User: The target is acyl carrier protein from Kitasatospora.

Target sequence: MSDRTAVATAPQTTEQIRGWLLDRVAHYLGRPSADLAGHLPLSGYGRESVYTFALCADIERVLRVPVHPTVIWNIDTVDGLAAYLGFRSARR

Starting minibinder: NARREILRTAIRALNKIIRELEEAEREDPPGADEPDPEYYGYSVRELLRMFRKERREARRQLREA

Here is the predicted structure of the unmutated complex.
Amino acid sequence: MSDRTAVATAPQTTEQIRGWLLDRVAHYLGRPSADLAGHLPLSGYGRESVYTFALCADIERVLRVPVHPTVIWNIDTVDGLAAYLGFRSARR
Amino acid sequence: NARREILRTAIRALNKIIRELEEAEREDPPGADEPDPEYYGYSVRELLRMFRKERREARRQLREA
Repeated sequence: MSDRTAVATAPQTTEQIRGWLLDRVAHYLGRPSADLAGHLPLSGYGRESVYTFALCADIERVLRVPVHPTVIWNIDTVDGLAAYLGFRSARR
Repeated sequence: NARREILRTAIRALNKIIRELEEAEREDPPGADEPDPEYYGYSVRELLRMFRKERREARRQLREA
């Protein structure tokens, strides 16, 4: 049985997911989220590919959506990822 | 420290992903060289090569951190 209580505080809408993603990326980069723009390529903010794998783990843990790193490589913006994840999350 | 936590999380994710790709390689060795639309054209063997390199680098960074 899925545990709905485990996701009670999880972002649910595309806009909530966008804000959450900005916060996660800011955390990985050690920068304020105000420094980030959701439409700019994630690849332009930093060089450490380790963030991609950590982000995949965080997305699966919090949103319960398995995301392969190749997805993030092809959807290279927070805005795009938020839309993708909003679509994926809405199915369940 | 936050950087160490990020690196540990990434290594756990890499371990899981590599294990899944290794299983796919064992189940269909010739298919593992074929471009896979599910992986945006990367093959299983290409991803294994890339992710093993990333895991080695992440482990190195964790020791340094």

All structures and binding outcomes here are computed predictions rather than measurements.

Is there any predicted binding penalty from the binder swap Glu54Asp?

Expert: Yes, a large one. Glu54, on binder helix 3, hydrogen-bonds to target Ser49 and rests against target Phe53. With aspartate, no reliable complex emerges. The shorter side chain may hold its charge in an unsuitable spot. The starting design remains the current lead.

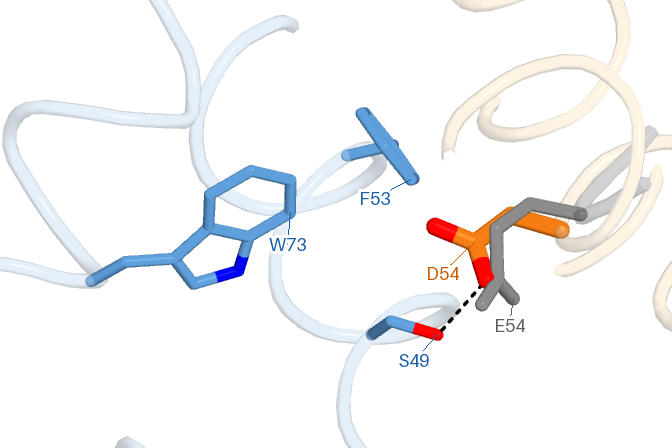
Binder Glu54Asp, with the old side chain gray, the new one orange, and target Ser49, Phe53 and Trp73 blue. In every panel, a dashed line is a polar contact in that particular model; only those that persist from model to model count as bonds in the text.

User: Will the target be bound less tightly after Ala2Met, Leu7Val, Tyr40Leu and Glu54Arg?

Expert: Yes, far less tightly in the prediction. Before the swaps, binder Ala2 grazes target His27, Leu7 meets target Val50, loop residue Tyr40 covers target Thr70, Val71 and Asn74, and Glu54 bonds to target Ser49. The mutant has no convincing placement, and no single swap can be blamed.

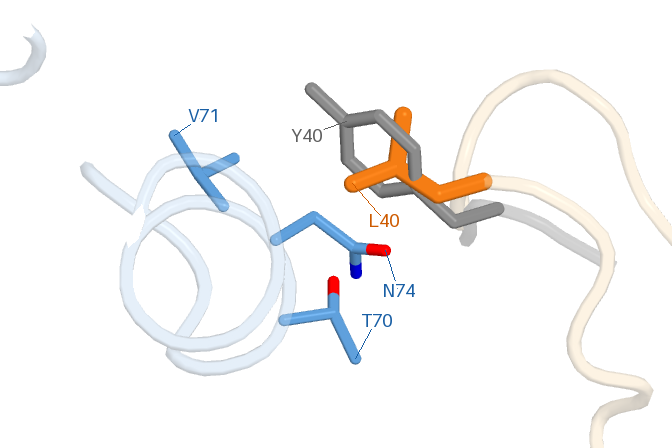
Binder Tyr40Leu beside target Thr70, Val71 and Asn74.

User: Where does Glu57Lys land relative to the current lead?

Expert: Above it in predicted binding, so it becomes the current lead. On binder helix 3, Glu57 has no lasting contact, while lysine brushes target Ser49. Binder Ala10 also gains contact with target Ala54. Positive charge may suit the vicinity of target Glu48, though no salt bridge appears in this mutant.

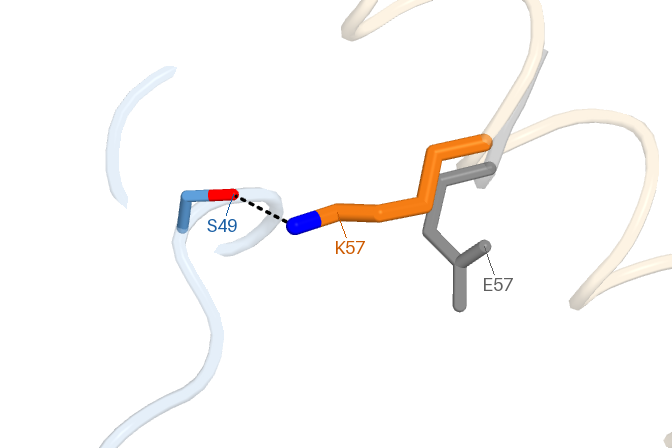
Binder Glu57Lys near target Ser49.

User: Say whether Leu7Gly raises binding.

Expert: It doesn't; predicted binding falls sharply. Leu7, on binder helix 1, lies against target Val50, and the mutant finds no dependable fit. Glycine probably both removes hydrophobic contact and loosens the helix.

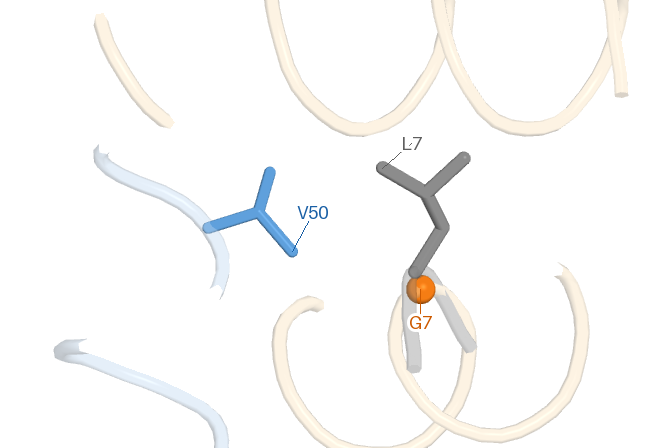
Binder Leu7Gly beside target Val50.

User: Classify Leu14Lys as affinity-enhancing, affinity-reducing or neutral.

Expert: Strongly affinity-reducing, as modelled. Leu14, on binder helix 1, presses against target Phe53, and with lysine the binding arrangement is uncertain. Burying a charge at this hydrophobic spot is probably costly.

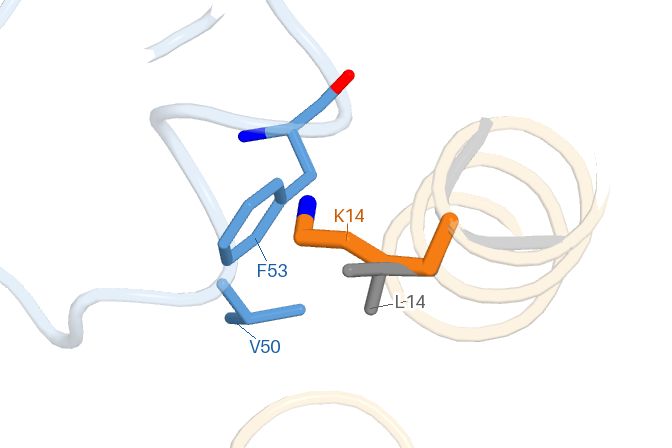
Binder Leu14Lys laid onto the earlier design's pose, with target Val50 and Phe53.

User: Any binding penalty from Ala10Val, Tyr39Gly, Phe51Met and Lys57Phe?

Expert: Yes, a heavy predicted penalty. In the current lead, Ala10 nestles against target Val50, Phe53 and Ala54, Tyr39 meets target His68, Phe51 touches target Phe53, His68, Pro69 and Trp73, and Lys57 skims target Ser49. No credible complex remains. Crowding and lost aromatic packing could both contribute.

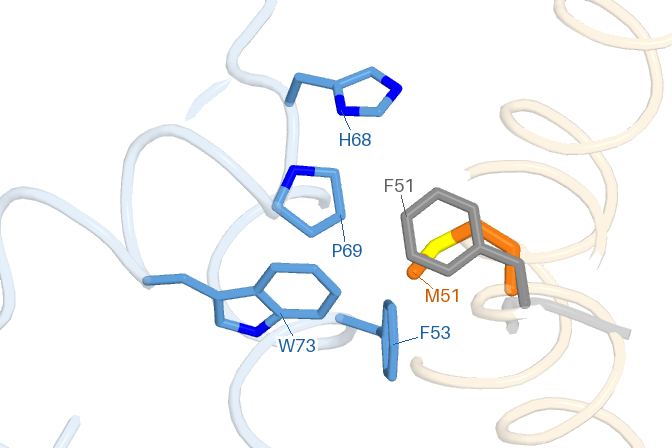
Binder Phe51Met laid onto the earlier design's pose, with target Phe53, His68, Pro69 and Trp73.

User: Will the target be bound less tightly after Ala10Gly?

Expert: Yes, much less tightly, by prediction. Alanine on binder helix 1 fits against target Val50, Phe53 and Ala54, which glycine hardly reaches. A new contact between binder Ala58 and target Val50 doesn't compensate. The methyl group at position 10 likely fills a small space and steadies the helix.

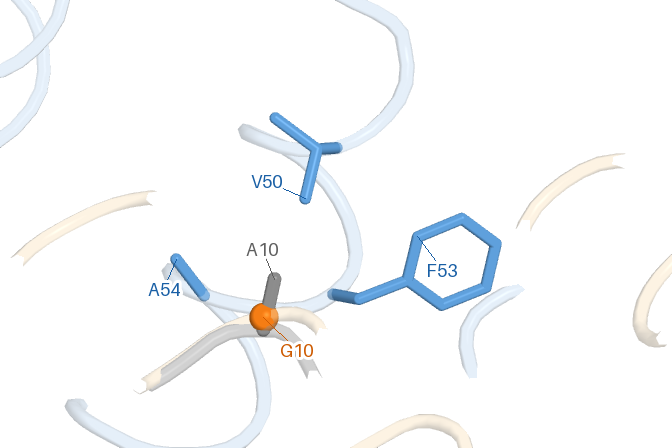
Binder Ala10Gly with target Val50, Phe53 and Ala54.

User: Where does Ile17Tyr land relative to the current lead?

Expert: Above it in modelled binding, so it is carried forward with Lys57. Isoleucine on binder helix 1 reaches only target Pro69. Tyrosine keeps that contact, adds target Phe53 and His68, and hydrogen-bonds to the backbone of target Val67. A ring tipped with a hydroxyl seems well matched to this aromatic patch and its polar edge.

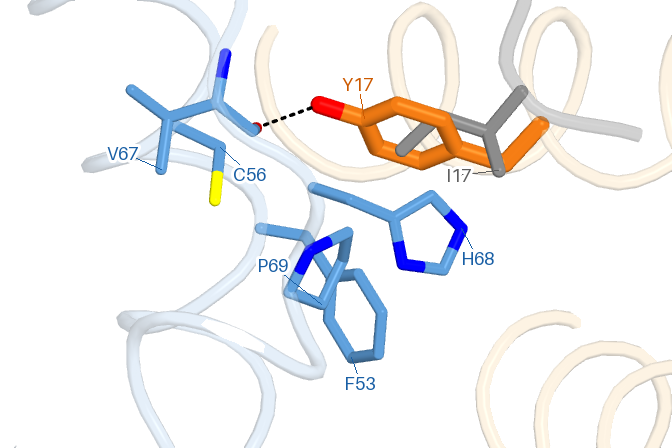
Binder Ile17Tyr with target Phe53, Val67, His68 and Pro69.

User: Say whether combining Ala10Tyr, Leu14Val, Tyr39Ser and Tyr40Leu raises binding.

Expert: It doesn't; it greatly lowers computed binding. Binder Ala10 and Leu14 normally adjoin target Phe53, while the loop tyrosines cover target His68, Thr70, Val71 and Asn74. The mutant cannot be placed reliably. Tyrosine may overfill alanine's space while the other swaps thin the packing, but the effects are inseparable.

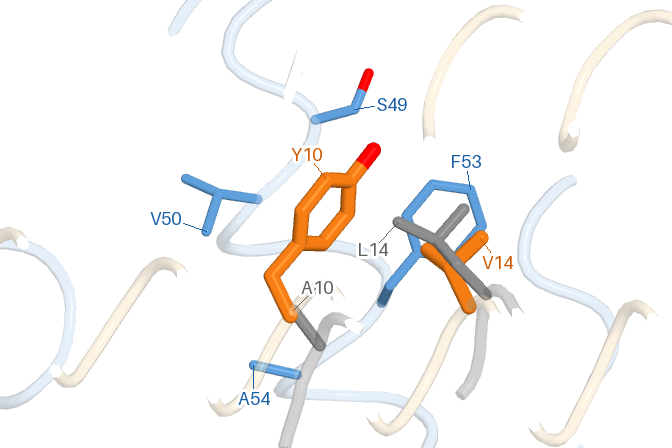
Binder Ala10Tyr and Leu14Val with target Val50, Phe53 and Ala54.

User: How would you classify Leu14Glu, Glu38Trp, Tyr39Glu and Tyr40Gln together?

Expert: Strongly affinity-reducing in the prediction. The swaps replace the leucine against target Phe53, a loop glutamate grazing target Thr70, and the same loop tyrosines. No trustworthy arrangement results. Charge beside target Phe53 is a plausible cause, as with Leu14Lys, though it isn't isolated here.

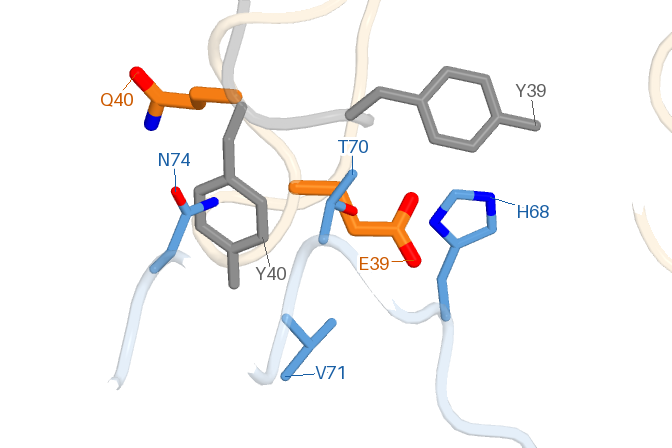
Binder Tyr40Gln and Tyr39Glu with target His68, Thr70, Val71 and Asn74.

User: Any binding penalty from Tyr17Val, Glu54Ala, Lys57Glu and Glu64Ala?

Expert: Yes, a penalty is predicted. Binder Val17 retains only target Pro69, Ala54 keeps target Phe53 but cannot hydrogen-bond to target Ser49, and Glu57 loses lysine's light touch on target Arg47 and Ser49. Binder position 64 has no stable contact either way. Undoing both earlier gains probably contributes.

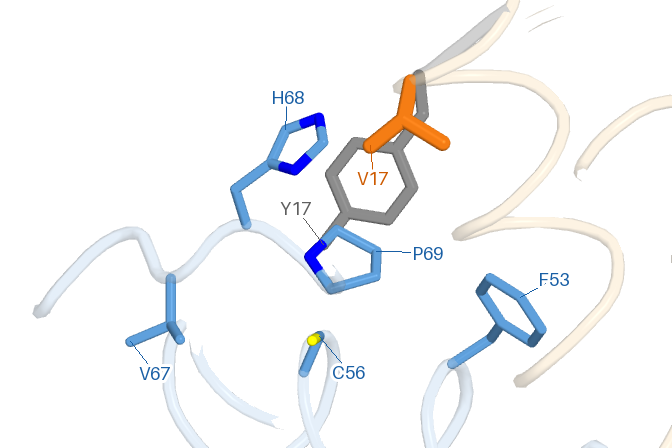
Binder Tyr17Val with target Phe53, Val67, His68 and Pro69.

User: Will the target be bound less tightly after Tyr40Gln alone?

Expert: No, about equally tightly, as modelled. Glutamine in the binder loop keeps target Thr70 and Val71 but loses Asn74, suggesting that the ring is dispensable. The current lead keeps tyrosine.

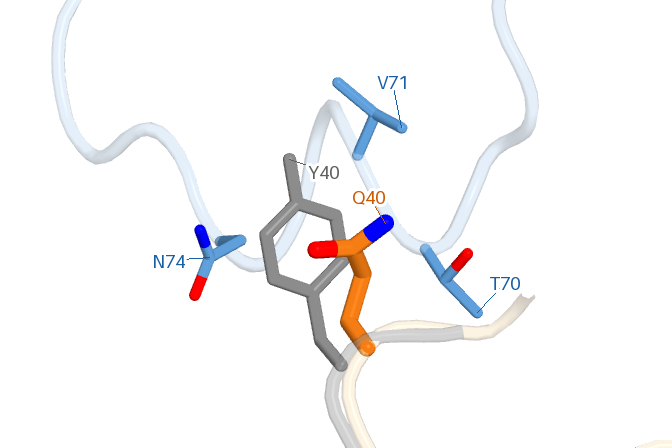
Binder Tyr40Gln beside target Thr70, Val71 and Asn74.

User: Where does Ala2Asp land relative to the current lead?

Expert: On par in predicted binding. At the start of binder helix 1, aspartate rests against target His27, which alanine only grazes. The closer contact brings no clear benefit, so the current lead stands.

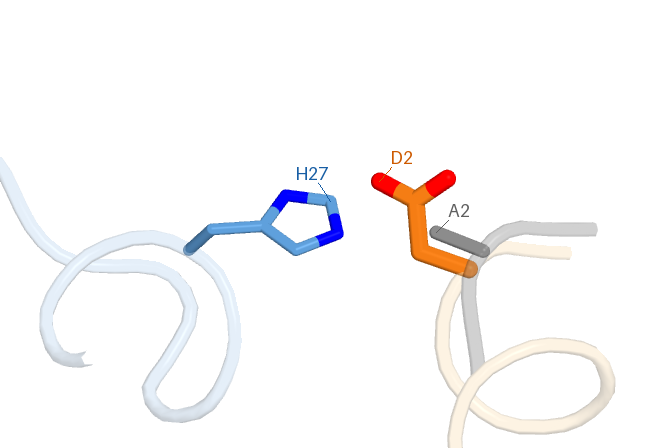
Binder Ala2Asp beside target His27.

User: Say whether combining Ala2Asp, Arg3Glu, Met50Arg and Gln61Leu raises binding.

Expert: It does in the prediction, and all four swaps enter the current lead. Binder Asp2 meets target His27, while position 3 loses a faint contact with target Glu48 and still skims target Tyr51. On binder helix 3, Arg50 lies against target Trp73 as methionine does, and Leu61 settles against target Glu48, which glutamine only brushes.

Binder Leu47 also gains target Trp73, and binder Lys57 forms a salt bridge with target Glu48 and a hydrogen bond to target Ser49. Helix 3 may be better seated, but no single swap earns the credit, and Ala2Asp alone is neutral.

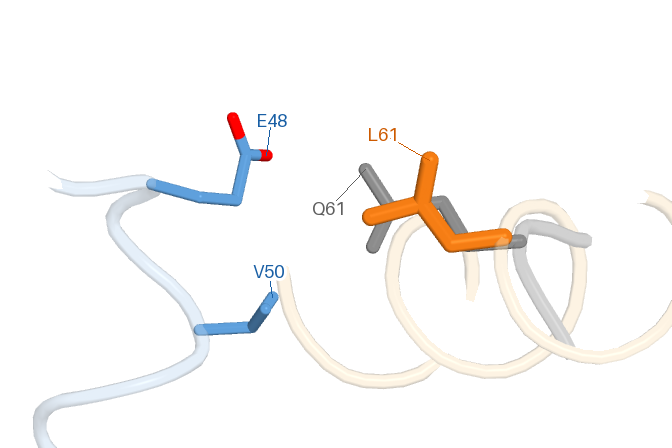
Binder Gln61Leu with target Glu48 and Val50.

User: Classify the mutant with Leu14Met, Tyr17Lys, Leu47Thr and Lys57Tyr.

Expert: Strongly affinity-reducing, by computation. In the current lead, Leu14 and Tyr17 share target Phe53, Leu47 touches target Thr70 and Trp73, and Lys57 bonds to target Glu48 and Ser49. The mutant has no well-defined binding mode, perhaps because packing and polar contacts are disturbed together.

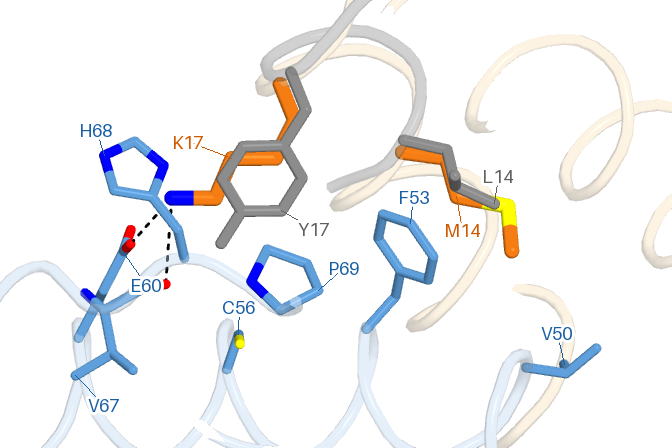
Binder Tyr17Lys and Leu14Met with target Phe53, Val67, His68 and Pro69.

User: Any binding penalty from Lys16Gly?

Expert: None is predicted, and no bonus either. Binder helix 1 loses its salt bridge to target Glu60, and the bridge from binder Lys57 to target Glu48 also disappears. Neither seems essential, perhaps because water competes for these charges. The current lead keeps Lys16.

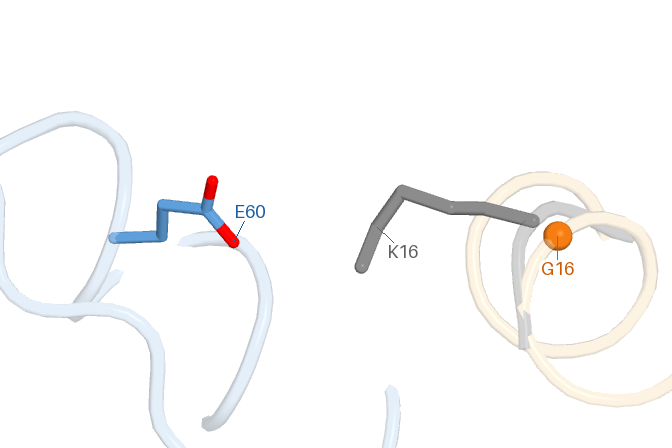
Binder Lys16Gly near target Glu60.

User: Will the target be bound less tightly after Glu3Gln, Ile6Phe, Leu14Ile and Lys57Leu?

Expert: Yes, far weaker binding is expected. Binder position 3 shifts its light touch from target Tyr51 to Tyr28. Binder Phe6 keeps those target tyrosines but trades target His27 for Ala54, and binder Ile14 still meets target Phe53. Binder Leu57 keeps target Val50 without lysine's polar bonds, and binder Leu61 leaves target Glu48. Those helix 3 losses may matter, as may the altered shapes on helix 1.

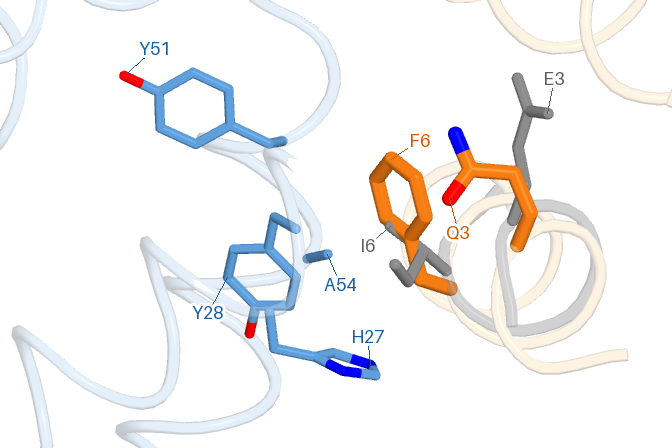
Binder Ile6Phe and Glu3Gln with target His27, Tyr28, Tyr51 and Ala54.

User: Where does Ala58Gln land relative to the current lead?

Expert: Far below it in predicted binding. Either residue touches target Val50, but with glutamine, binder Lys57 loses its bonds to target Glu48 and Ser49, and binder Leu61 parts from target Glu48. The larger side chain probably pushes this stretch of helix 3 away.

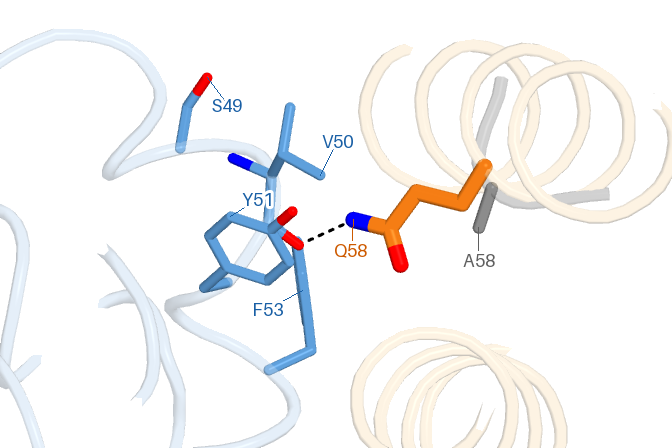
Binder Ala58Gln with target Ser49, Val50, Tyr51 and Phe53.

User: Which design is best overall?

Expert: The one carrying Ala2Asp, Arg3Glu, Ile17Tyr, Met50Arg, Glu57Lys and Gln61Leu. It is predicted to bind far better than the start, with a confidently modelled interface.

Final sequence: NDEREILRTAIRALNKYIRELEEAEREDPPGADEPDPEYYGYSVRELLRRFRKERRKARRLLREA

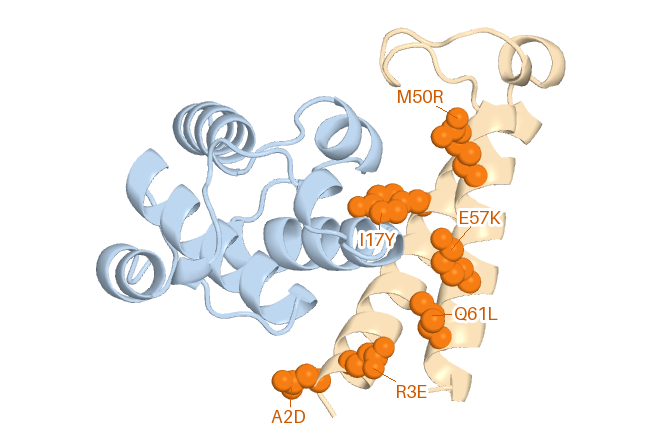
The whole final complex, with the target pale blue, the binder pale orange and side chains that differ from the start as orange spheres.

User: What does this target want from a binder?

Expert: The predictions favor close hydrophobic packing around target Val50 and Phe53, with leucines at binder positions 7 and 14 and small alanines at 10 and 58. They favor binder Tyr17 reaching the backbone of target Val67, binder Glu54 bonding to target Ser49, and lysine over glutamate at binder position 57. Binder Ile6, Tyr39, Leu47 and Phe51 add hydrophobic and aromatic contacts, though none is tested alone.

Binder position 2 tolerates aspartate, 16 glycine and 40 glutamine. The predictions argue against glycine at 7 or 10, charge at 14, the shorter aspartate at 54 and the bulk of glutamine at 58.